Target: UPF0102 protein XD89_0222, from Chloroflexota.

Target sequence: MAHGYRKTLGDWGEQAASTYLEKLGYEIIARNFHTRHGELDLIAMKDKCLCFIEVKTRSNHAYGLGEEAITAKKLQAMLASIAVYLESLGNEAPIEWQIDAVIVEGYKGDPAPMILHFENIGEDAL

Starting minibinder sequence: MSEEEAEERRERQMEKLLRRLRRVAELIAKSRAKRIGIALSDERYELRVAELKREALEELIAQLPPRFQRAAESLLREVEEEVEEERRR

Co-folded model of the target and the binder:
């Protein structure tokens, strides 16, 4: 008999992010995709574009100006894991993909958390 | 899908990944330069950042699956050329 599944603040934050994305028309394809380089929190699809989404959950910290949504070190780990994921899809992998961050600020179980969505991080060099 | 179309698709997917690798290496290099105190006024600033970018890119490439590592070798050579150009200035 299984007792007590504990959900962390992070688990709640990931579910809150998923709900937010689904309301915007995203299809959640995978959660917590693990590789030896780390974990991709959410993988979603919208408009034929794969979105690799890092979810950060904060219980009461103001997101300050100048703070990075995703650190360079995390981007490095994400790119390695994205390469693994794309390889697993082979010829069916979408051409279009991007990296997003979703910041969930609130307390565990908060019915109305603040959500900040930063799309397509790392694309700004043309 | 024909074999030709499949190959073109894989090439475009690869090109996108390589662009992101280069961008991330740039971010890491600038962050490291700041942490170790290389000032923007340093007469060798551009060379130092280029060297850090090459180092960061090597680290990134080593973490990729083999197919991506092979494809990224041309990117690494481009960055090595940037270092040499800065050395000549």
């Amino acid at each position: 008999m299984a007792h007590g599944y504990r959900k962390t603040l992070g688990d709640w934050g990931e579910q809150a992010a998923s709900t937010y994305l689904e309301k915007l028309g995203y299809e959640i394809i995978a959660r917590n995709f693990h590789t030896r380089h780390g974990e991709l929190d959410l993988i979603a699809m919208k408009d034929k574009c794969l979105c690799f989404i890092e979810v950060k959950t904060r219980s009461n910290h103001a997101y300050g100006l100048g703070e990075e949504a995703i650190t360079a070190k995390k981007l490095q780990a994400m790119l390695a894991s994205i390469a693994v994921y794309l390889e697993s899809l082979g010829n069916e992998a979408p051409i279009e993909w991007q990296i997003d961050a979703v910041i969930v600020e609130g307390y565990k179980g908060d019915p109305a958390p603040m959500i900040l969505h930063f799309e397509n991080i790392g694309e700004d060099a043309l | 899908m024909s074999e030709e179309e499949a190959e073109e698709r894989r090439e475009r997917q690869m090109e996108k990944l390589l662009r992101r690798l280069r961008r991330v290496a740039e971010l890491i290099a600038k962050s490291r330069a700041k942490r170790i105190g290389i000032a923007l006024s340093d007469e060798r600033y551009e060379l130092r950042v280029a060297e850090l970018k090459r180092e960061a890119l090597e680290e990134l490439i080593a973490q990729l699956p083999p197919r991506f590592q092979r494809a990224a070798e041309s990117l690494l050579r481009e960055v090595e050329e940037e270092v040499e150009e800065e050395r000549r200035r």

All structures and outcomes here are computed predictions, and none has been checked by experiment.

## Round 1: P65F

Binder P65, in the loop between helices 2 and 3, rests against target A83, V84 and E87. What happens with phenylalanine there?

Result: Computed binding goes down sharply, and no reliable bound arrangement emerges. Proline probably shapes the loop and fits a space too tight for an aromatic ring. The starting design remains the baseline.

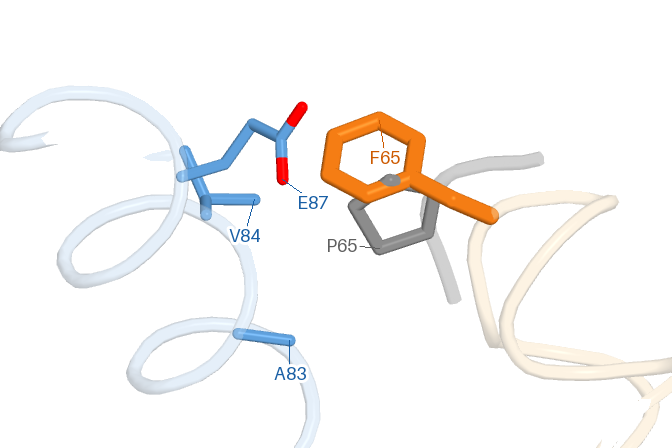
P65F with target A83, V84 and E87, showing the old side chain in gray, the new one in orange and target residues in blue. Each close-up shows one of several predicted models, with close polar atoms joined by dashes; only those that persist from model to model count as bonds in the text.

## Round 2: R67L

On binder helix 3, R67 forms a salt bridge with target E87. How does uncharged leucine compare?

Result: Predicted affinity is essentially unchanged, so the baseline stays. Leucine only grazes E87, while binder R19 gains a salt bridge with target E123. Either the original bridge contributes little or the new one compensates.

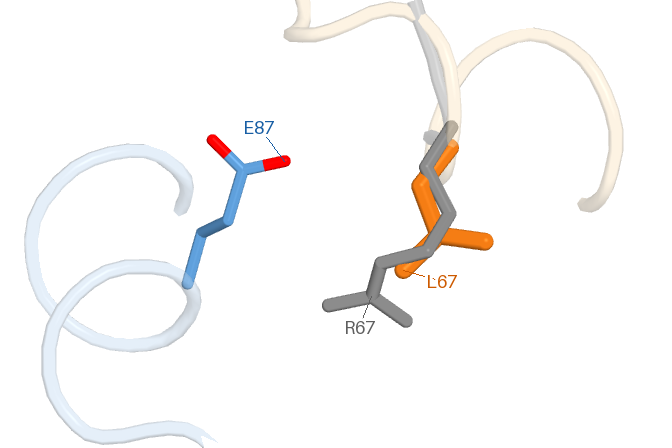
R67L beside target E87.

## Round 3: P65H

How does histidine, a polar ring, fare where binder P65 meets target A83, V84 and E87?

Result: Predicted affinity is far lower, and proline stays. Again the binder cannot be placed with confidence. Two rings of different polarity behave alike, suggesting that bulk or the loss of proline's rigidity is responsible.

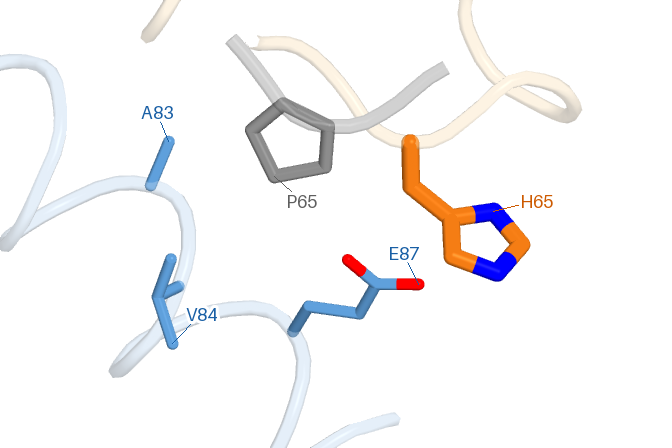
P65H with target A83, V84 and E87.

## Round 4: Q63E

Q63, on binder helix 2, touches target H37 and hydrogen-bonds to it through the binder backbone. What does glutamate's negative charge do?

Result: Computed binding holds steady, as does the baseline. Glutamate keeps those contacts and adds a side-chain hydrogen bond to H37, which may only repay the cost of drawing a charge away from water.

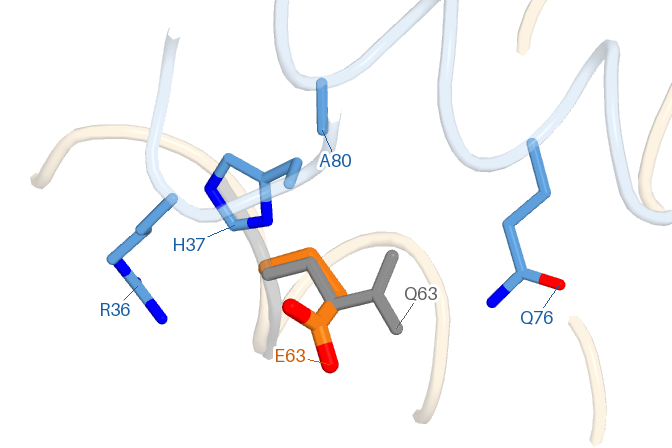
Q63E with target R36, H37, Q76 and A80.

## Round 5: A6I

Early in binder helix 1, A6 sits against target N91. Does the larger isoleucine make a difference?

Result: The modelled interaction is about as strong, and alanine stays. Isoleucine hardly reaches N91, and binder R9 loses its hydrogen bond to that residue's backbone. This polar loop residue seems to offer little to a bigger hydrophobic group.

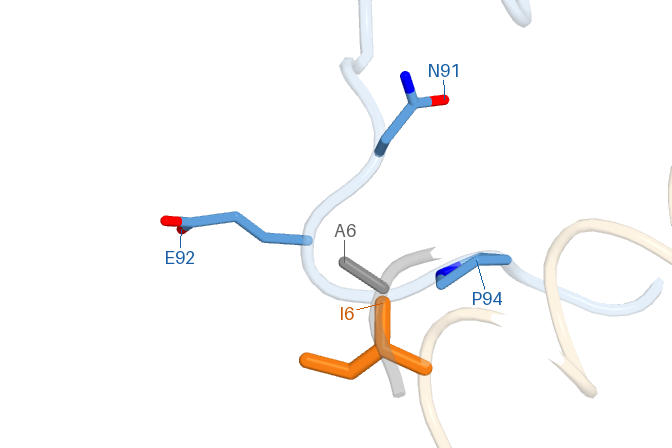
A6I near target N91, E92 and P94.

## Round 6: I28H

Farther along helix 1, binder I28 contacts target A72 and Q76. What follows when it becomes histidine?

Result: Predicted affinity stays about level, leaving the baseline unchanged. Histidine exchanges that packing for a hydrogen bond to Q76, apparently an even trade.

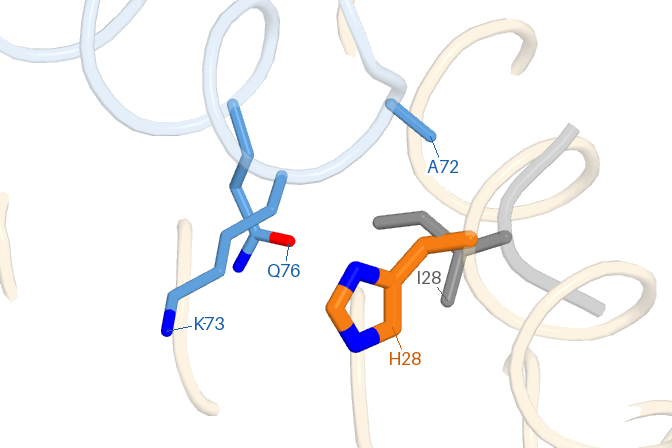
I28H with target A72, K73 and Q76.

## Round 7: E81R

Binder E81, on helix 3, has no lasting contact with the target. Does reversing its charge matter?

Result: There is no clear change in computed binding, and E81 stays. Arginine also lacks a steady partner, which likely explains the outcome, although binder Q13 gains a hydrogen bond to the backbone of target P94.

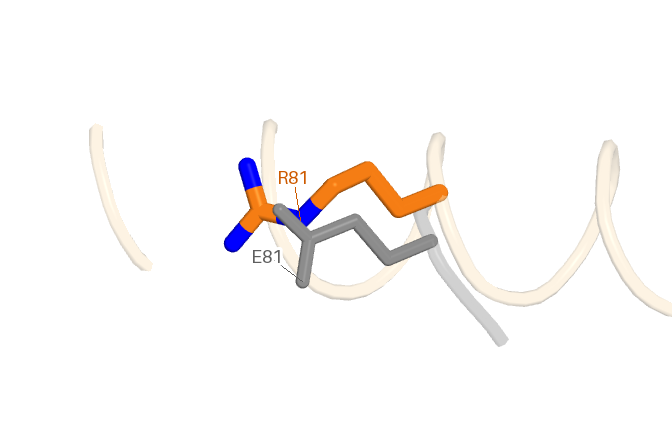
E81R, with no target residue close enough to draw.

## Round 8: R20A

R20, on binder helix 1, lies against target L79, W97 and E123. It also hydrogen-bonds to N120 and the I121 backbone and forms a salt bridge with E123. What does alanine do in its place?

Result: Predicted affinity increases, and R20A joins the baseline. Alanine keeps only the L79 contact. Binder R9 and R10 now meet target P94, and R10 bonds to the N91 backbone, while R9 loses its backbone partners and binder R12 leaves target I95. Confining a long, charged side chain beside hydrophobic residues may have cost more than its polar contacts returned.

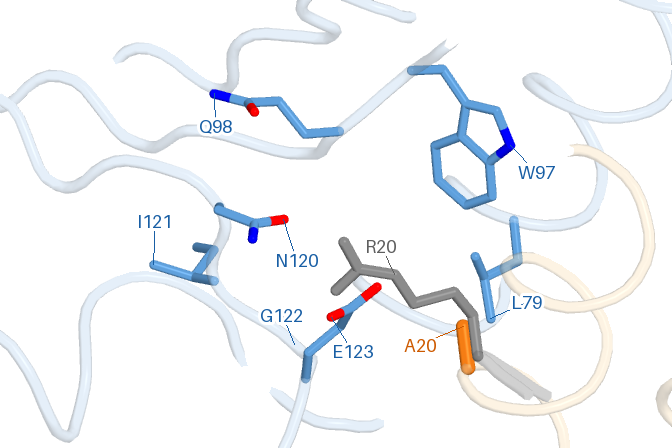
R20A with target L79, W97, N120, I121 and E123.

## Round 9: R67Y

In the new baseline, binder R67 only brushes target E87 and N91. How does tyrosine fare?

Result: The modelled interaction gets weaker, so arginine stays. Tyrosine scarcely touches E87, and binder R9 and R10 trade their contact with target P94 for others along that loop. The local contacts do not explain the decline.

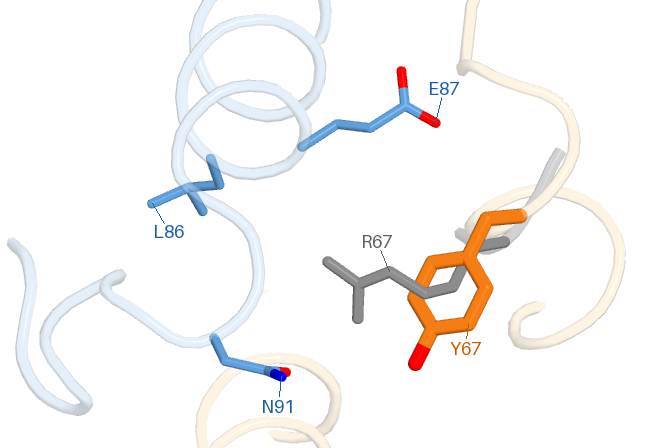
R67Y near target L86, E87 and N91.

## Round 10: R19E

Binder R19, on helix 1, forms a salt bridge with target E123 and touches L126. What is the effect of glutamate?

Result: Computed binding goes down, and the substitution is dropped. Glutamate makes no steady contact, the binder shifts, and its R23 pairs with E123 instead. Repulsion between the two acidic side chains is a plausible cause.

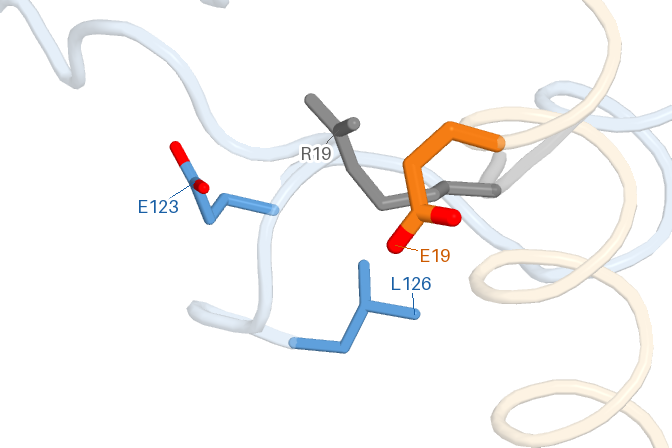
R19E with target E123 and L126.

## Round 11: R9W

On helix 1, binder R9 leans on target P94. What does tryptophan's broad ring bring?

Result: Predicted affinity decreases greatly, so R9 stays. Tryptophan contacts target A93, P94 and I95 and hydrogen-bonds to the loop's backbone. However, binder R10 loses target P94, R12 loses its salt bridge with target E96, and Q13 loses target L86. The ring may win its contacts at its neighbours' expense.

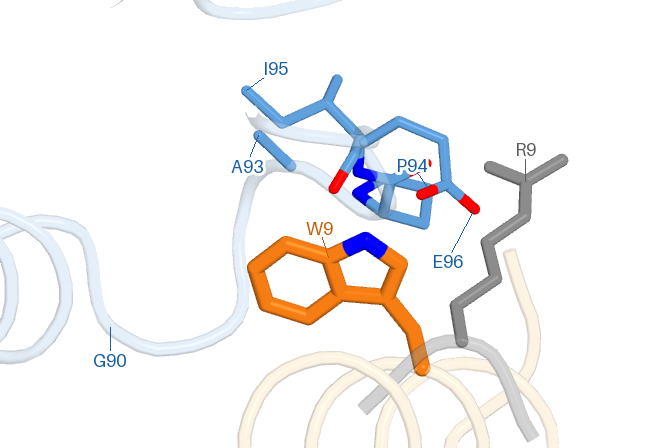
R9W with target A93, P94, I95 and E96.

## Round 12: R67T

Binder R67 still skims target E87 and N91. How does short, polar threonine compare?

Result: Predicted affinity is lower, and the baseline stands. Threonine hydrogen-bonds to E87, but binder R9 and R10 leave target P94, as they do with tyrosine. That distant change might matter in both cases. Leucine's neutral outcome comes from the earlier baseline, which lacks those P94 contacts.

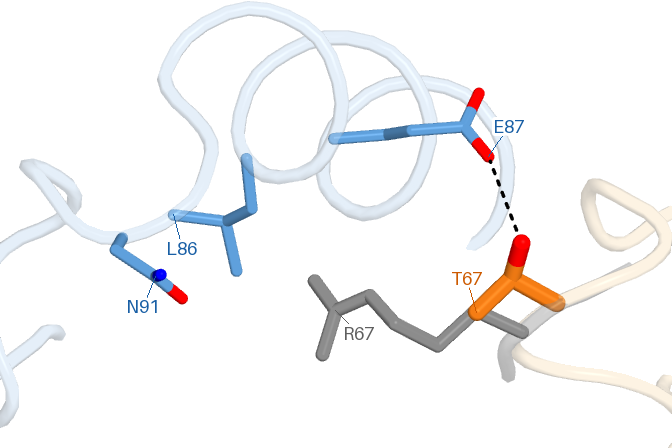
R67T near target L86, E87 and N91.

## Round 13: K16I

K16, on binder helix 1, touches target W97, Q98 and E123 and hydrogen-bonds to N120 and the W97 backbone. What happens with isoleucine?

Result: The modelled interaction gets much weaker, and lysine is retained. Isoleucine lies against target E96 and W97 but makes neither hydrogen bond. This polar patch probably needs lysine's reach and charged amino group.

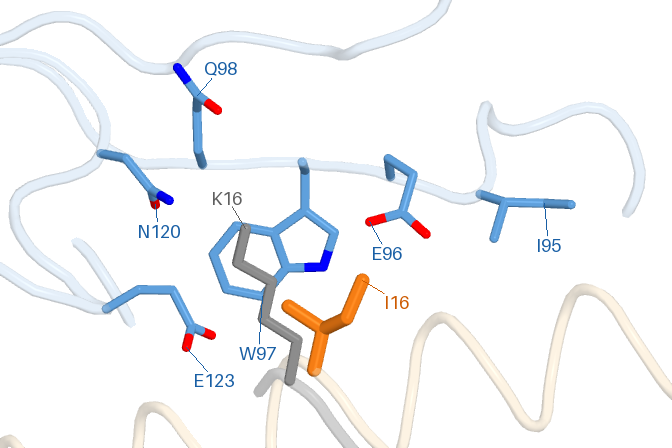
K16I with target E96, W97, Q98, N120 and E123.

## Round 14: L60W

Binder L60, on helix 2, rests on target Q76. How does tryptophan suit this spot?

Result: Computed binding goes down steeply, so leucine stays. Tryptophan still touches only Q76, while binder R9 and R10 lose target P94. The extra bulk may disturb how the helices sit, though the contacts do not establish this.

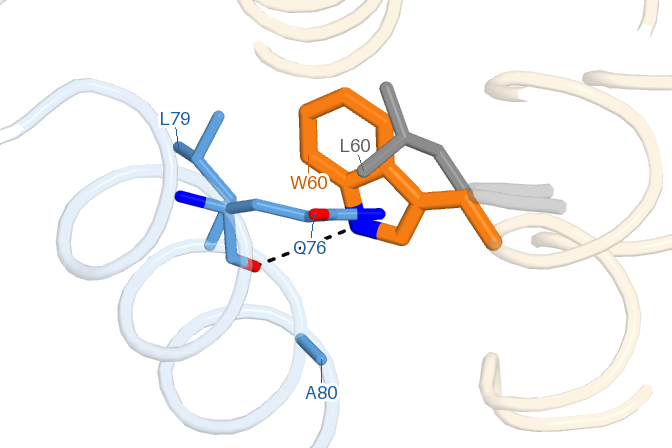
L60W with target Q76, L79 and A80.

## Round 15: Q13A

Binder Q13, on helix 1, contacts target L86 and W97. Its side chain hydrogen-bonds to the I95 backbone, and its own backbone to W97. What does alanine change?

Result: Predicted affinity is higher, and Q13A joins R20A in the baseline. Alanine keeps only the backbone bond to W97. Binder R9 gains contact with target I95, and binder R10 moves from target P94 to A93, while binder R12 loses its bridge to target E96. A small, helix-favoring residue may let the helix settle more comfortably against the loop.

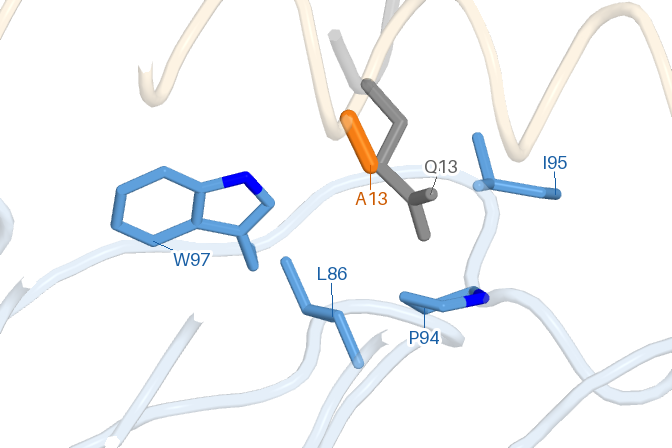
Q13A with target L86, P94, I95 and W97.

## Round 16: R23P

Binder R23, on helix 1, hydrogen-bonds to the backbone of target A125 and touches L126. What does proline do here?

Result: Computed binding is about the same, and arginine stays. Proline rests on A125, and contacts shuffle elsewhere, with binder V24 replacing L21 against target L79. Proline usually strains a helix, so the new packing may be offsetting a cost.

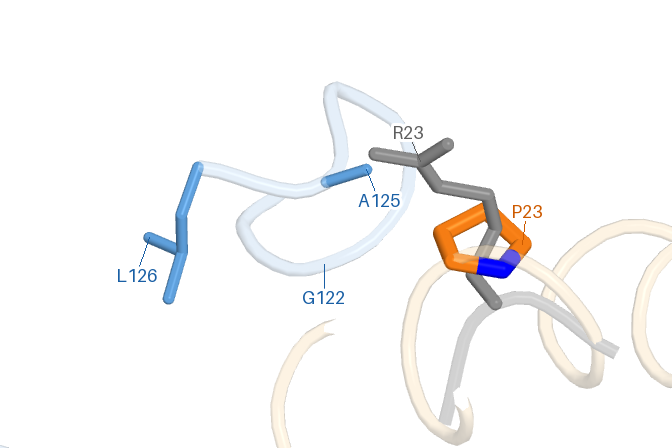
R23P with target G122, A125 and L126.

## Round 17: A20G

Binder A20 sits against target L79. What follows when glycine removes its methyl group?

Result: Predicted affinity decreases, and alanine is kept. Glycine makes only glancing contact with target L79 and L126, and binder L17 loses target I82. Alanine likely supplies packing and helix stability that glycine lacks, without arginine's bulk and charge.

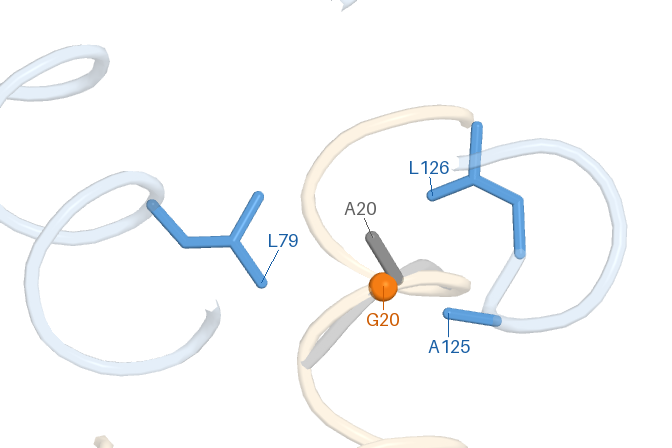
A20G with target L79, A125 and L126.

## The final design

The best design carries Q13A+R20A. Its predicted affinity is far higher than the starting design's, and its interface is modelled with confidence.

Final sequence: MSEEEAEERRERAMEKLLRALRRVAELIAKSRAKRIGIALSDERYELRVAELKREALEELIAQLPPRFQRAAESLLREVEEEVEEERRR

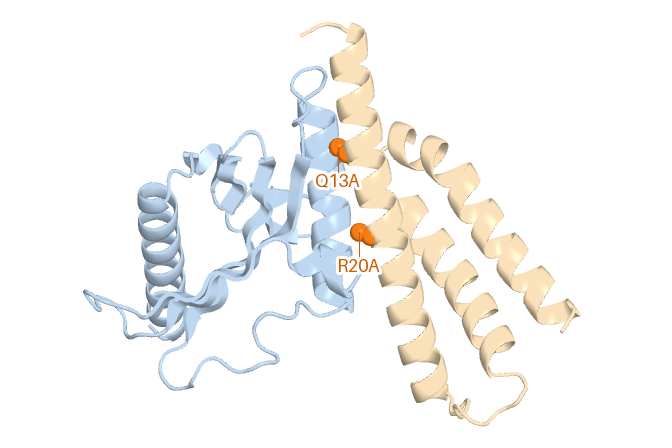
The final complex, with the target in pale blue, the binder in pale orange and the Q13A+R20A side chains as orange spheres.

## What this target wants

The predictions favor an interface carried mainly by binder helix 1. Hydrophobic L17, L21, V24 and L27 cover the target helix from A72 to A83, with L17 also reaching target W97. Alanine is preferred at binder positions 13 and 20 over the original long polar residues, though glycine at 20 goes too far.

Binder K16 and R19 appear to need positive side chains near target E123, and arginine suits position 9 better than tryptophan. Beyond helix 1, the predictions favor binder L60 against target Q76, compact P65 against target A83, V84 and E87, and arginine over tyrosine or threonine at 67.

They argue against aromatic bulk at binder positions 9, 60 and 65, isoleucine at 16 and negative charge at 19. Extra contacts alone are a poor guide, since both retained substitutions remove contacts at their own position and still raise predicted affinity.